# Designing a nanobody against a PqqD family protein from Chloroflexota

Target: MNDIDLRRPVHHSSTASRVFGSDAVVISPAENMVRMLNPVGSRIWQLANGTNSLEDIAVILTQEFEVELPHARQSVAGFVEDLVERDLLEWSES

Starting nanobody, numbered sequentially along the chain: QVQLVESGGGLVQPGRSLRLSCAASGYTFDGSTWAWYRQAPGKQRELVASISEKISIAYADSVKGRFTISRDNGKNTVYLQMNSLKPEDTAVYYCNVGRGKYWGQGTQVTVSS

Predicted structure:
């Protein structure tokens, strides 16, 4: 069972983003892609500041949205890992 | 055994539409990212669109506003609606799931007068 993930994501330095109300847009010039984030994605993006683990983020999401912790963990992991693969997020070193 | 099967490609005139489908079997991808890539002759495979559990949808700049990615919950299928097709959209289109882990065989799209 791999329910608890202590890796800490942070914005990749090449990334630009803007938040509009509860949504966000993330742009990477190297990717030539426009990525639209809904309120949950925008919140994860904002919490990815190098000090919150994936577990911390999942717990925060259960406090702010109608989601149970197991689902939050899965959604956070899937989202963050996808963005790390795209060089939009990176893992912070301690 | 995991299989991804693309369909819906073909030869069409510029300005027309096509809808690609990718059906998966042998694995349930509920939490996975689905993507469409394309590869034109002599070019590198490029990401066209991706969708991640209704949290994130991304499009390449060259297709934004013309292409729409969607998924059918419960059918383990992803779609790419391609409107206002241009000759530069000519390519083999590939379905991908699991961040590069599973690929389909590809379906040819040709846009030509």
């Amino acid at each position: 069972m791999n329910d608890i993930d202590l890796r800490r994501p942070v914005h990749h330095s090449s990334t630009a983003s803007r938040v509009f109300g509860s949504d966000a847009v993330v742009i990477s010039p190297a990717e030539n892609m426009v990525r639209m984030l809904n309120p949950v994605g925008s919140r994860i993006w904002q919490l990815a500041n190098g000090t919150n683990s994936l577990e911390d983020i999942a717990v925060i999401l259960t406090q702010e949205f109608e989601v149970e912790l197991p689902h939050a963990r899965q959604s956070v992991a899937g989202f963050v890992e996808d963005l790390v693969e795209r060089d939009l997020l990176e893992w912070s070193e301690s | 055994q995991v299989q991804l099967v693309e369909s819906g490609g073909g030869l069409v005139q510029p300005g027309r539409s096509l809808r690609l489908s990718c059906a998966a079997s042998g694995y349930t991808f509920d939490g996975s990212t689905w993507a469409w890539y394309r590869q034109a002759p002599g070019k590198q495979r490029e990401l066209v669109a991706s969708i991640s559990e209704k949290i994130s949808i991304a499009y390449a700049d060259s297709v934004k506003g013309r292409f729409t990615i969607s998924r059918d919950n419960g059918k383990n299928t992803v779609y790419l609606q391609m409107n206002s097709l241009k000759p530069e959209d000519t390519a083999v289109y590939y379905c991908n799931v699991g961040r590069g882990k599973y690929w389909g065989q590809g379906t040819q799209v040709t846009v030509s007068s």

All structures and binding effects here are computed, and only experiments could confirm them.

## Trial 1: T33P and S56A

Q: Do T33P and S56A leave binding unchanged?

A: No, predicted binding rises sharply, and this design becomes the parent. In CDR1, Pro33 packs against target Asp82, which threonine only grazed. In CDR2, Ala56 keeps serine's contacts with target Leu37 and Phe79, greasy neighbours that may prefer a methyl to a hydroxyl. Binder Phe29 also gains packing and a backbone hydrogen bond with target Gln74. Either swap could be responsible.

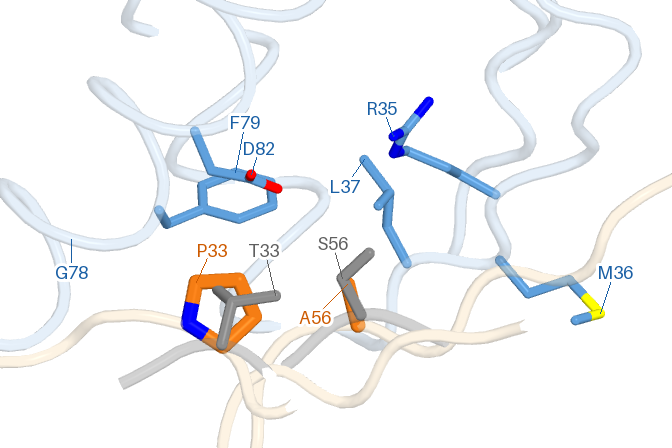
S56A and T33P near target Leu37, Phe79 and Asp82, with old side chains gray, new ones orange and target residues blue. In every panel, a dashed line is a polar contact in that particular model; the description keeps to bonds found in a majority of the models.

## Trial 2: S32T and Y59G

Q: Is binding impaired by S32T and Y59G?

A: Yes, severely in the prediction, so the parent stays. No reliable pose emerges. In the parent, CDR1's Ser32 brushes target Gly78, and CDR2's Tyr59 pairs backbones with target Val34. Flexible glycine may loosen that pairing, though the swaps are not separated.

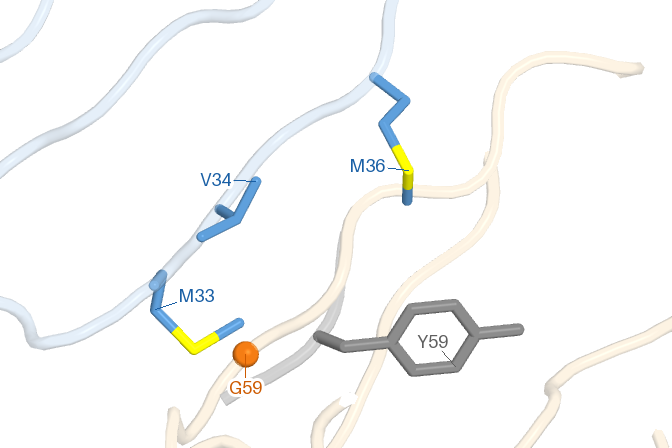
Y59G, overlaid on the parent's pose, beside target Met33, Val34 and Met36.

## Trial 3: S52Y

Q: Verdict on S52Y?

A: Predicted to be beneficial, and it is carried forward. CDR2's Ser52 hardly reached target Phe79. Tyrosine packs on Gly78 and Phe79 of the target helix and hydrogen-bonds to the backbone of Ser75 and Phe79. Glycine's lack of a side chain probably leaves room for the ring.

Binder Glu53 gains a hydrogen bond to target Ser75, and binder Ile55 shifts from Ser75 to Val40. Binder Phe29 loses its hydrogen bond, and Ala56 its contact with target Leu37.

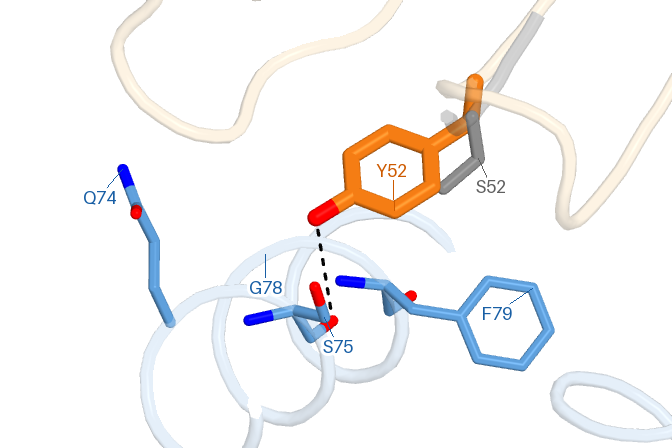
S52Y beside target Ser75, Gly78 and Phe79.

## Trial 4: K54D and A56Y

Q: Before I order K54D with A56Y, do they hurt binding?

A: No, they are predicted to help, and both join the parent. In CDR2, Asp54 keeps lysine's backbone hydrogen bond to target Asn38. Ala56 touched only target Phe79, whereas Tyr56 packs on Arg35, Leu37 and Phe79 and hydrogen-bonds to Asp82. A ring with a polar tip suits this mixed surface and plausibly explains the gain, though the charge reversal at 54 may contribute.

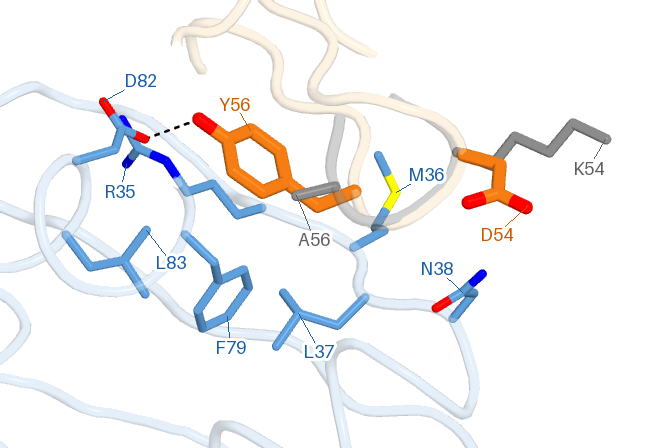
A56Y and K54D among target Arg35, Leu37, Asn38, Phe79 and Asp82.

## Trial 5: R99Y and G100K

Q: If I introduce R99Y and G100K, what happens to binding?

A: Predicted binding decreases, so the parent stands. CDR3's Arg99 formed a salt bridge with target Glu85. Tyr99 packs on Glu85 and Arg86 and hydrogen-bonds to Glu85's backbone, but offers this acidic patch no charge. Position 100 makes no lasting contact as glycine or lysine. Framework Tyr37 also loses its hydrogen bond to target Arg86.

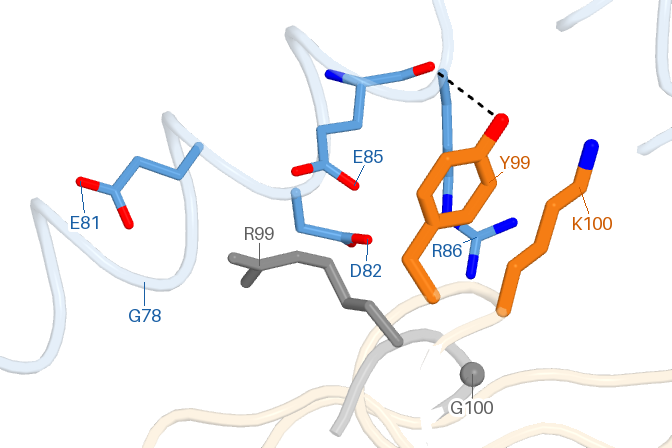
R99Y and G100K near target Glu85 and Arg86.

## Trial 6: A58E and Y59L

Q: Do A58E and Y59L leave binding unchanged?

A: No, computed binding falls steeply, and neither is kept. CDR2's Ala58 packed on target Arg35. Glutamate adds salt bridges to Arg35 and Arg86 but sits near the target's like-charged Glu31. Leu59 retains tyrosine's contacts with target Val34 and Met36. Repulsion may outweigh the new bridges, as may the loss of binder Tyr37's bond to Arg86 and of packing by Phe29 and Pro33.

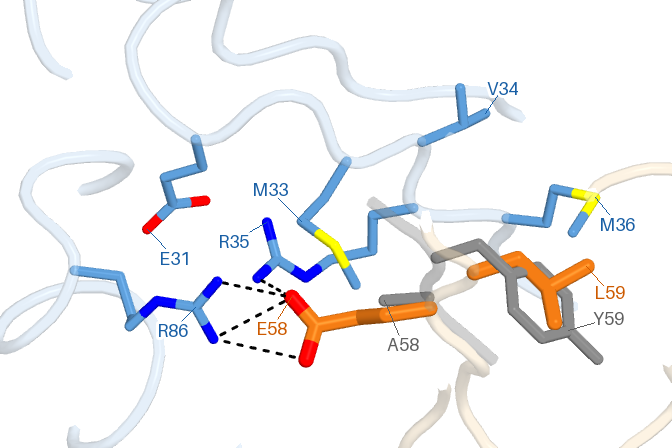
A58E and Y59L near target Glu31, Val34, Arg35 and Arg86.

## Trial 7: Y52L and I55E

Q: Is binding impaired by Y52L and I55E?

A: Yes, heavily in the model, which finds no convincing pose. The parent is retained. Leucine cannot make Tyr52's hydrogen bonds to the target helix, and glutamate brings a charge where Ile55 met the target's nonpolar Val40 and Phe79. Either could be costly.

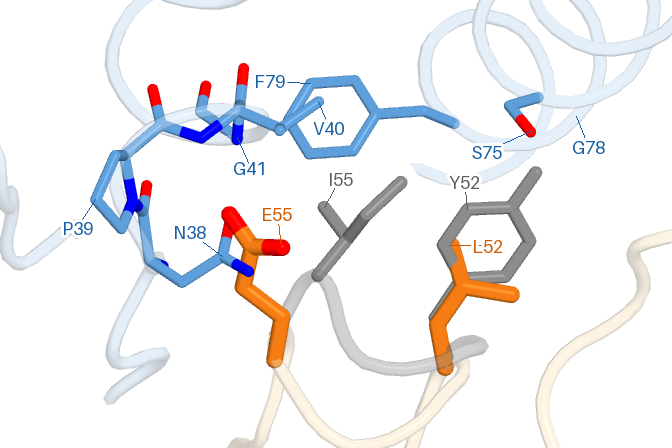
I55E and Y52L, overlaid on the parent's pose, near target Val40, Ser75 and Phe79.

## Trial 8: I55F and Y59R

Q: Verdict on I55F and Y59R?

A: Strongly detrimental to predicted binding, so both are dropped. Phe55 keeps isoleucine's contacts and adds target Ser75, but binder Tyr52 and Glu53 lose their hydrogen bonds to that serine, perhaps crowded by the ring. Arg59 still pairs with target Val34 but loses tyrosine's packing on Met36. New binder contacts with target Gly78 and Asp82 apparently cannot compensate.

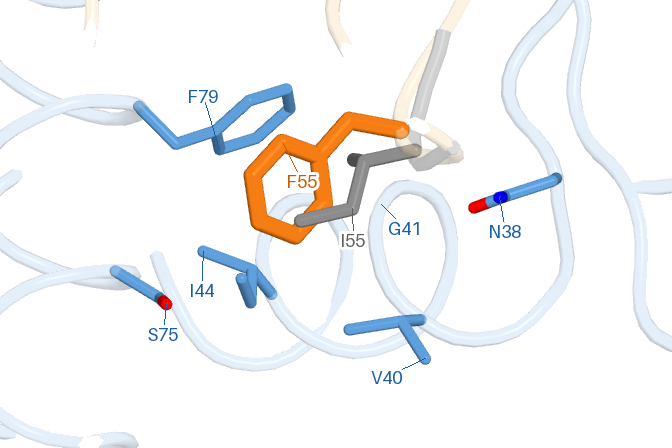
I55F among target Val40, Ser75 and Phe79.

## Trial 9: E53L and Y56S

Q: Before I order E53L with Y56S, do they hurt binding?

A: Yes, predicted binding suffers greatly, and the parent stays. Leu53 loses glutamate's hydrogen bond to target Ser75 and scarcely touches it. Ser56 hydrogen-bonds to target Arg35 and still meets Phe79, but gives up tyrosine's contacts with Leu37 and Asp82, probably because it is too short.

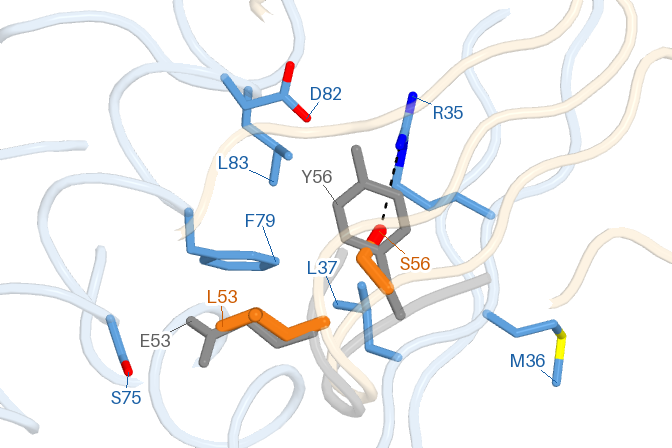
Y56S and E53L near target Arg35, Leu37, Ser75 and Phe79.

## Trial 10: P33H and Y56D

Q: What happens to binding if I introduce P33H and Y56D?

A: It is expected to decrease, so the parent stands. His33 packs on target Asp82 as proline did. Asp56 keeps tyrosine's packing partners and forms a salt bridge with target Arg35, but replaces the hydrogen bond to Asp82 with a nearby like charge, a likely penalty.

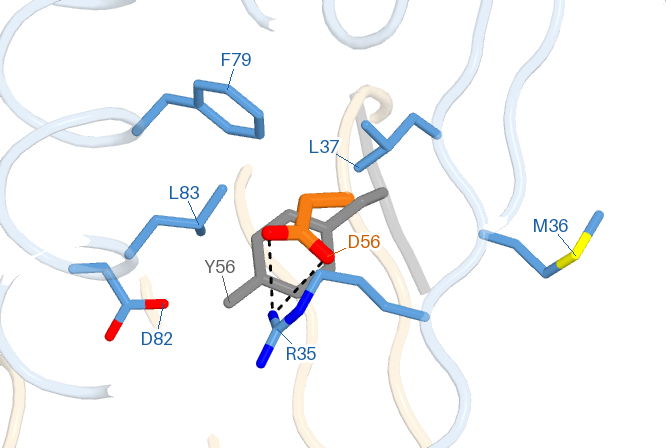
Y56D among target Arg35, Leu37, Phe79 and Asp82.

## Trial 11: R99Y

Q: Does R99Y alone leave binding unchanged?

A: No, predicted binding plunges, and the swap is discarded. With no dependable pose, the loss of Arg99's salt bridge to target Glu85 is only the likely cause. The milder result alongside G100K might reflect lysine restoring a positive charge, but no contact shows this.

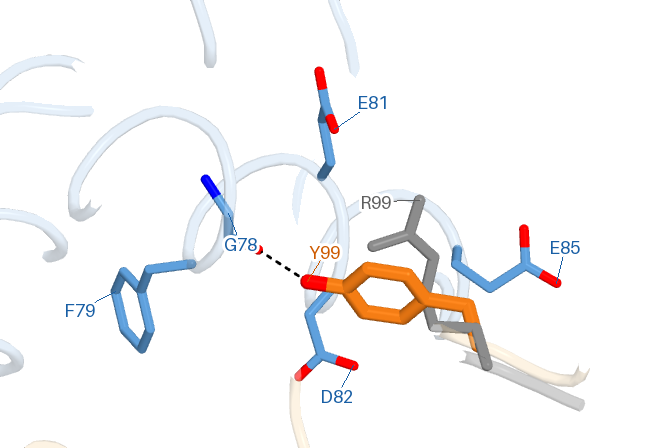
R99Y near target Glu81, Asp82 and Glu85.

## Trial 12: D54G and Y56S

Q: Is binding impaired by D54G and Y56S?

A: Yes, the model predicts a large loss, and the parent remains. Gly54 preserves the backbone hydrogen bond to target Asn38, while Ser56 keeps only Phe79 of tyrosine's target partners. This again suggests that the ring matters, although glycine may also loosen CDR2.

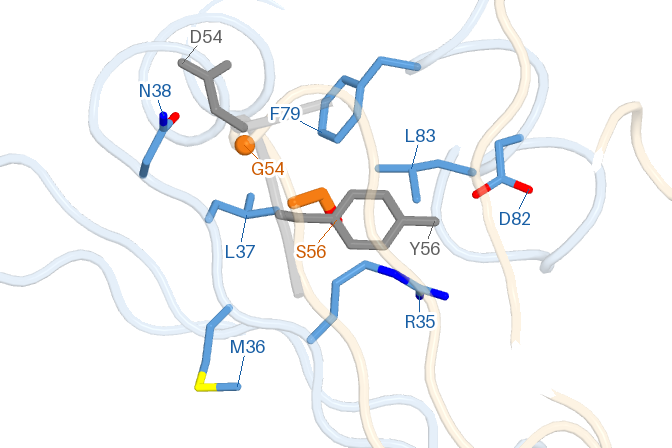
Y56S and D54G near target Leu37, Asn38 and Phe79.

## Trial 13: Y52Q and Y59W

Q: Verdict on Y52Q and Y59W?

A: Detrimental in the prediction, so neither is kept. Gln52 still bonds to target Ser75's backbone and packs on Phe79, but loses tyrosine's Gly78 contact and its bond to Phe79's backbone. Trp59 keeps tyrosine's contacts and adds packing on target Val34. Binder Ile55 loses target Val40. Poorer coverage of the helix may explain the decline.

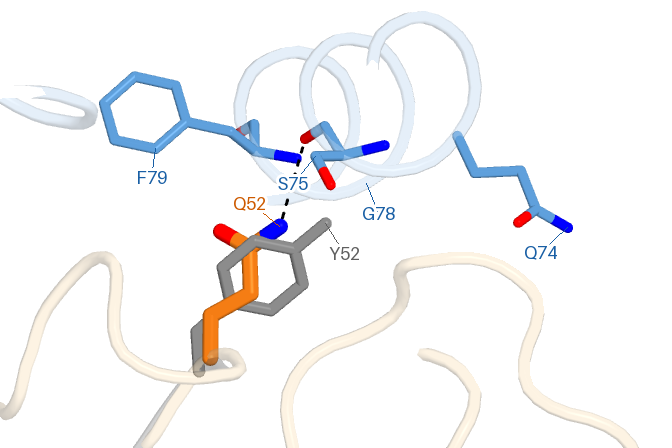
Y52Q beside target Ser75, Gly78 and Phe79.

## Trial 14: I55L and Y56R

Q: Before I order I55L with Y56R, do they hurt binding?

A: Yes, expected binding suffers badly, and the parent holds. The model cannot place this variant with confidence. Leucine branches differently from Ile55 and may fit target Val40 and Phe79 poorly, while arginine replaces Tyr56's ring with a positive charge near target Arg35. Their effects cannot be separated.

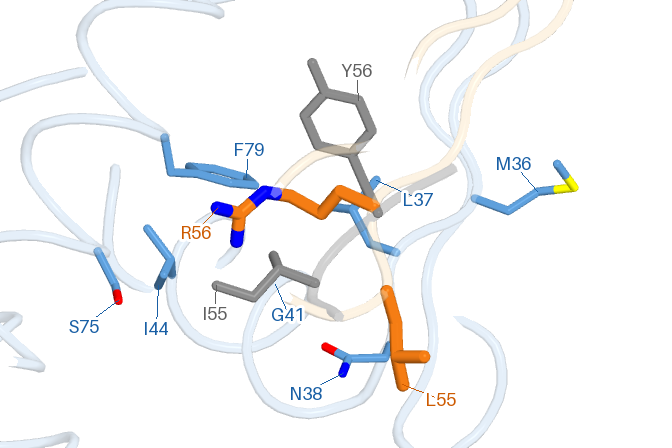
I55L and Y56R, overlaid on the parent's pose, near target Leu37, Asn38 and Phe79.

## Trial 15: I55N

Q: If I introduce I55N, what happens to binding?

A: Predicted binding drops sharply, so isoleucine stays. No trustworthy pose is found. Asparagine is similar in size but polar, which suggests that target Val40 and Phe79 need a hydrophobic partner. The phenylalanine and leucine variants hint that shape matters too, though each carried another swap.

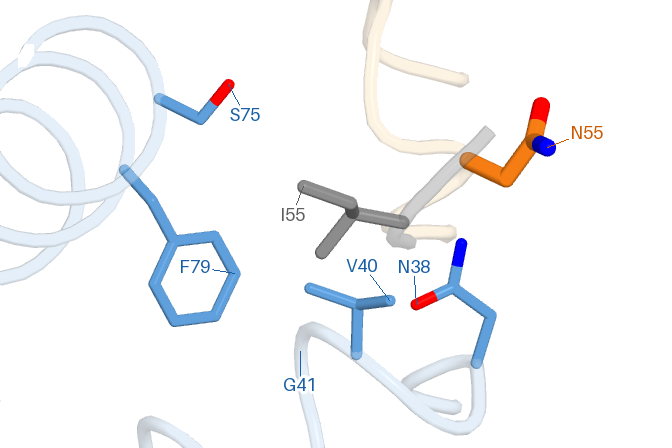
I55N beside target Asn38, Val40 and Phe79.

## Trial 16: P33R and R99K

Q: Do P33R and R99K leave binding unchanged?

A: No, computed binding goes far down, and the parent is kept. Arg33 replaces proline's packing on target Asp82 with a salt bridge, but approaches the target's positive Arg86. Lys99 packs on Asp82 and loses the bridge to Glu85, so charge alone may not suffice. Binder Tyr52 also loses its hydrogen bonds to the helix.

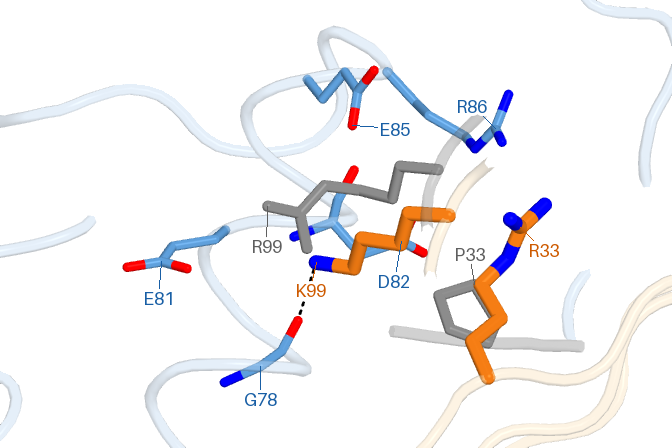
R99K and P33R near target Asp82, Glu85 and Arg86.

## What this target wants

The best design comes from trial 4 and carries T33P, S52Y, K54D and S56Y. It is predicted to bind far better than the starting nanobody, with a confidently modelled interface.

Final sequence: QVQLVESGGGLVQPGRSLRLSCAASGYTFDGSPWAWYRQAPGKQRELVASIYEDIYIAYADSVKGRFTISRDNGKNTVYLQMNSLKPEDTAVYYCNVGRGKYWGQGTQVTVSS

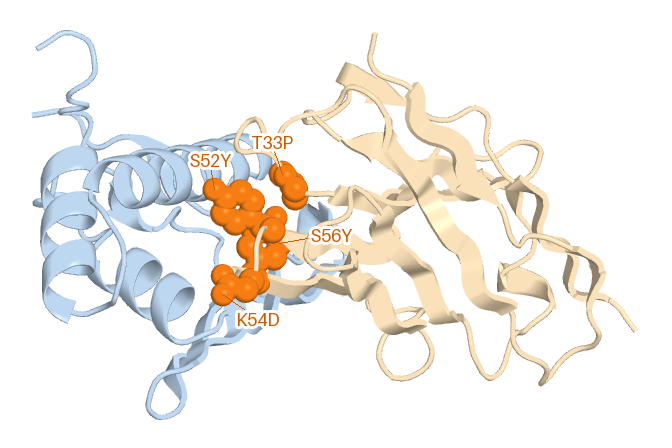
The whole final complex, with the target pale blue, the binder pale orange and side chains that differ from the start as orange spheres.

The predictions favor a binder whose Ile55, Ile57, Tyr59 and Asp61 pair backbones with target Asn38, Met36, Val34 and Asn32. Around target Phe79, they favor tyrosine at 52 to cover and hydrogen-bond the helix, hydrophobic isoleucine at 55, and tyrosine at 56 to span Leu37 and Asp82. Binder Arg99 supplies a salt bridge to target Glu85. Single swaps support the choices at 52, 55 and 99. The case for Tyr56, and for Pro33, Glu53, Ala58 and Tyr59, rests on paired swaps.

The predictions disfavor polar residues at 55, replacing the rings at 52 or 56, and removing Arg99. They also caution against adding charges at 33, 56 or 58, where each new salt bridge comes with a like-charged neighbour on the target.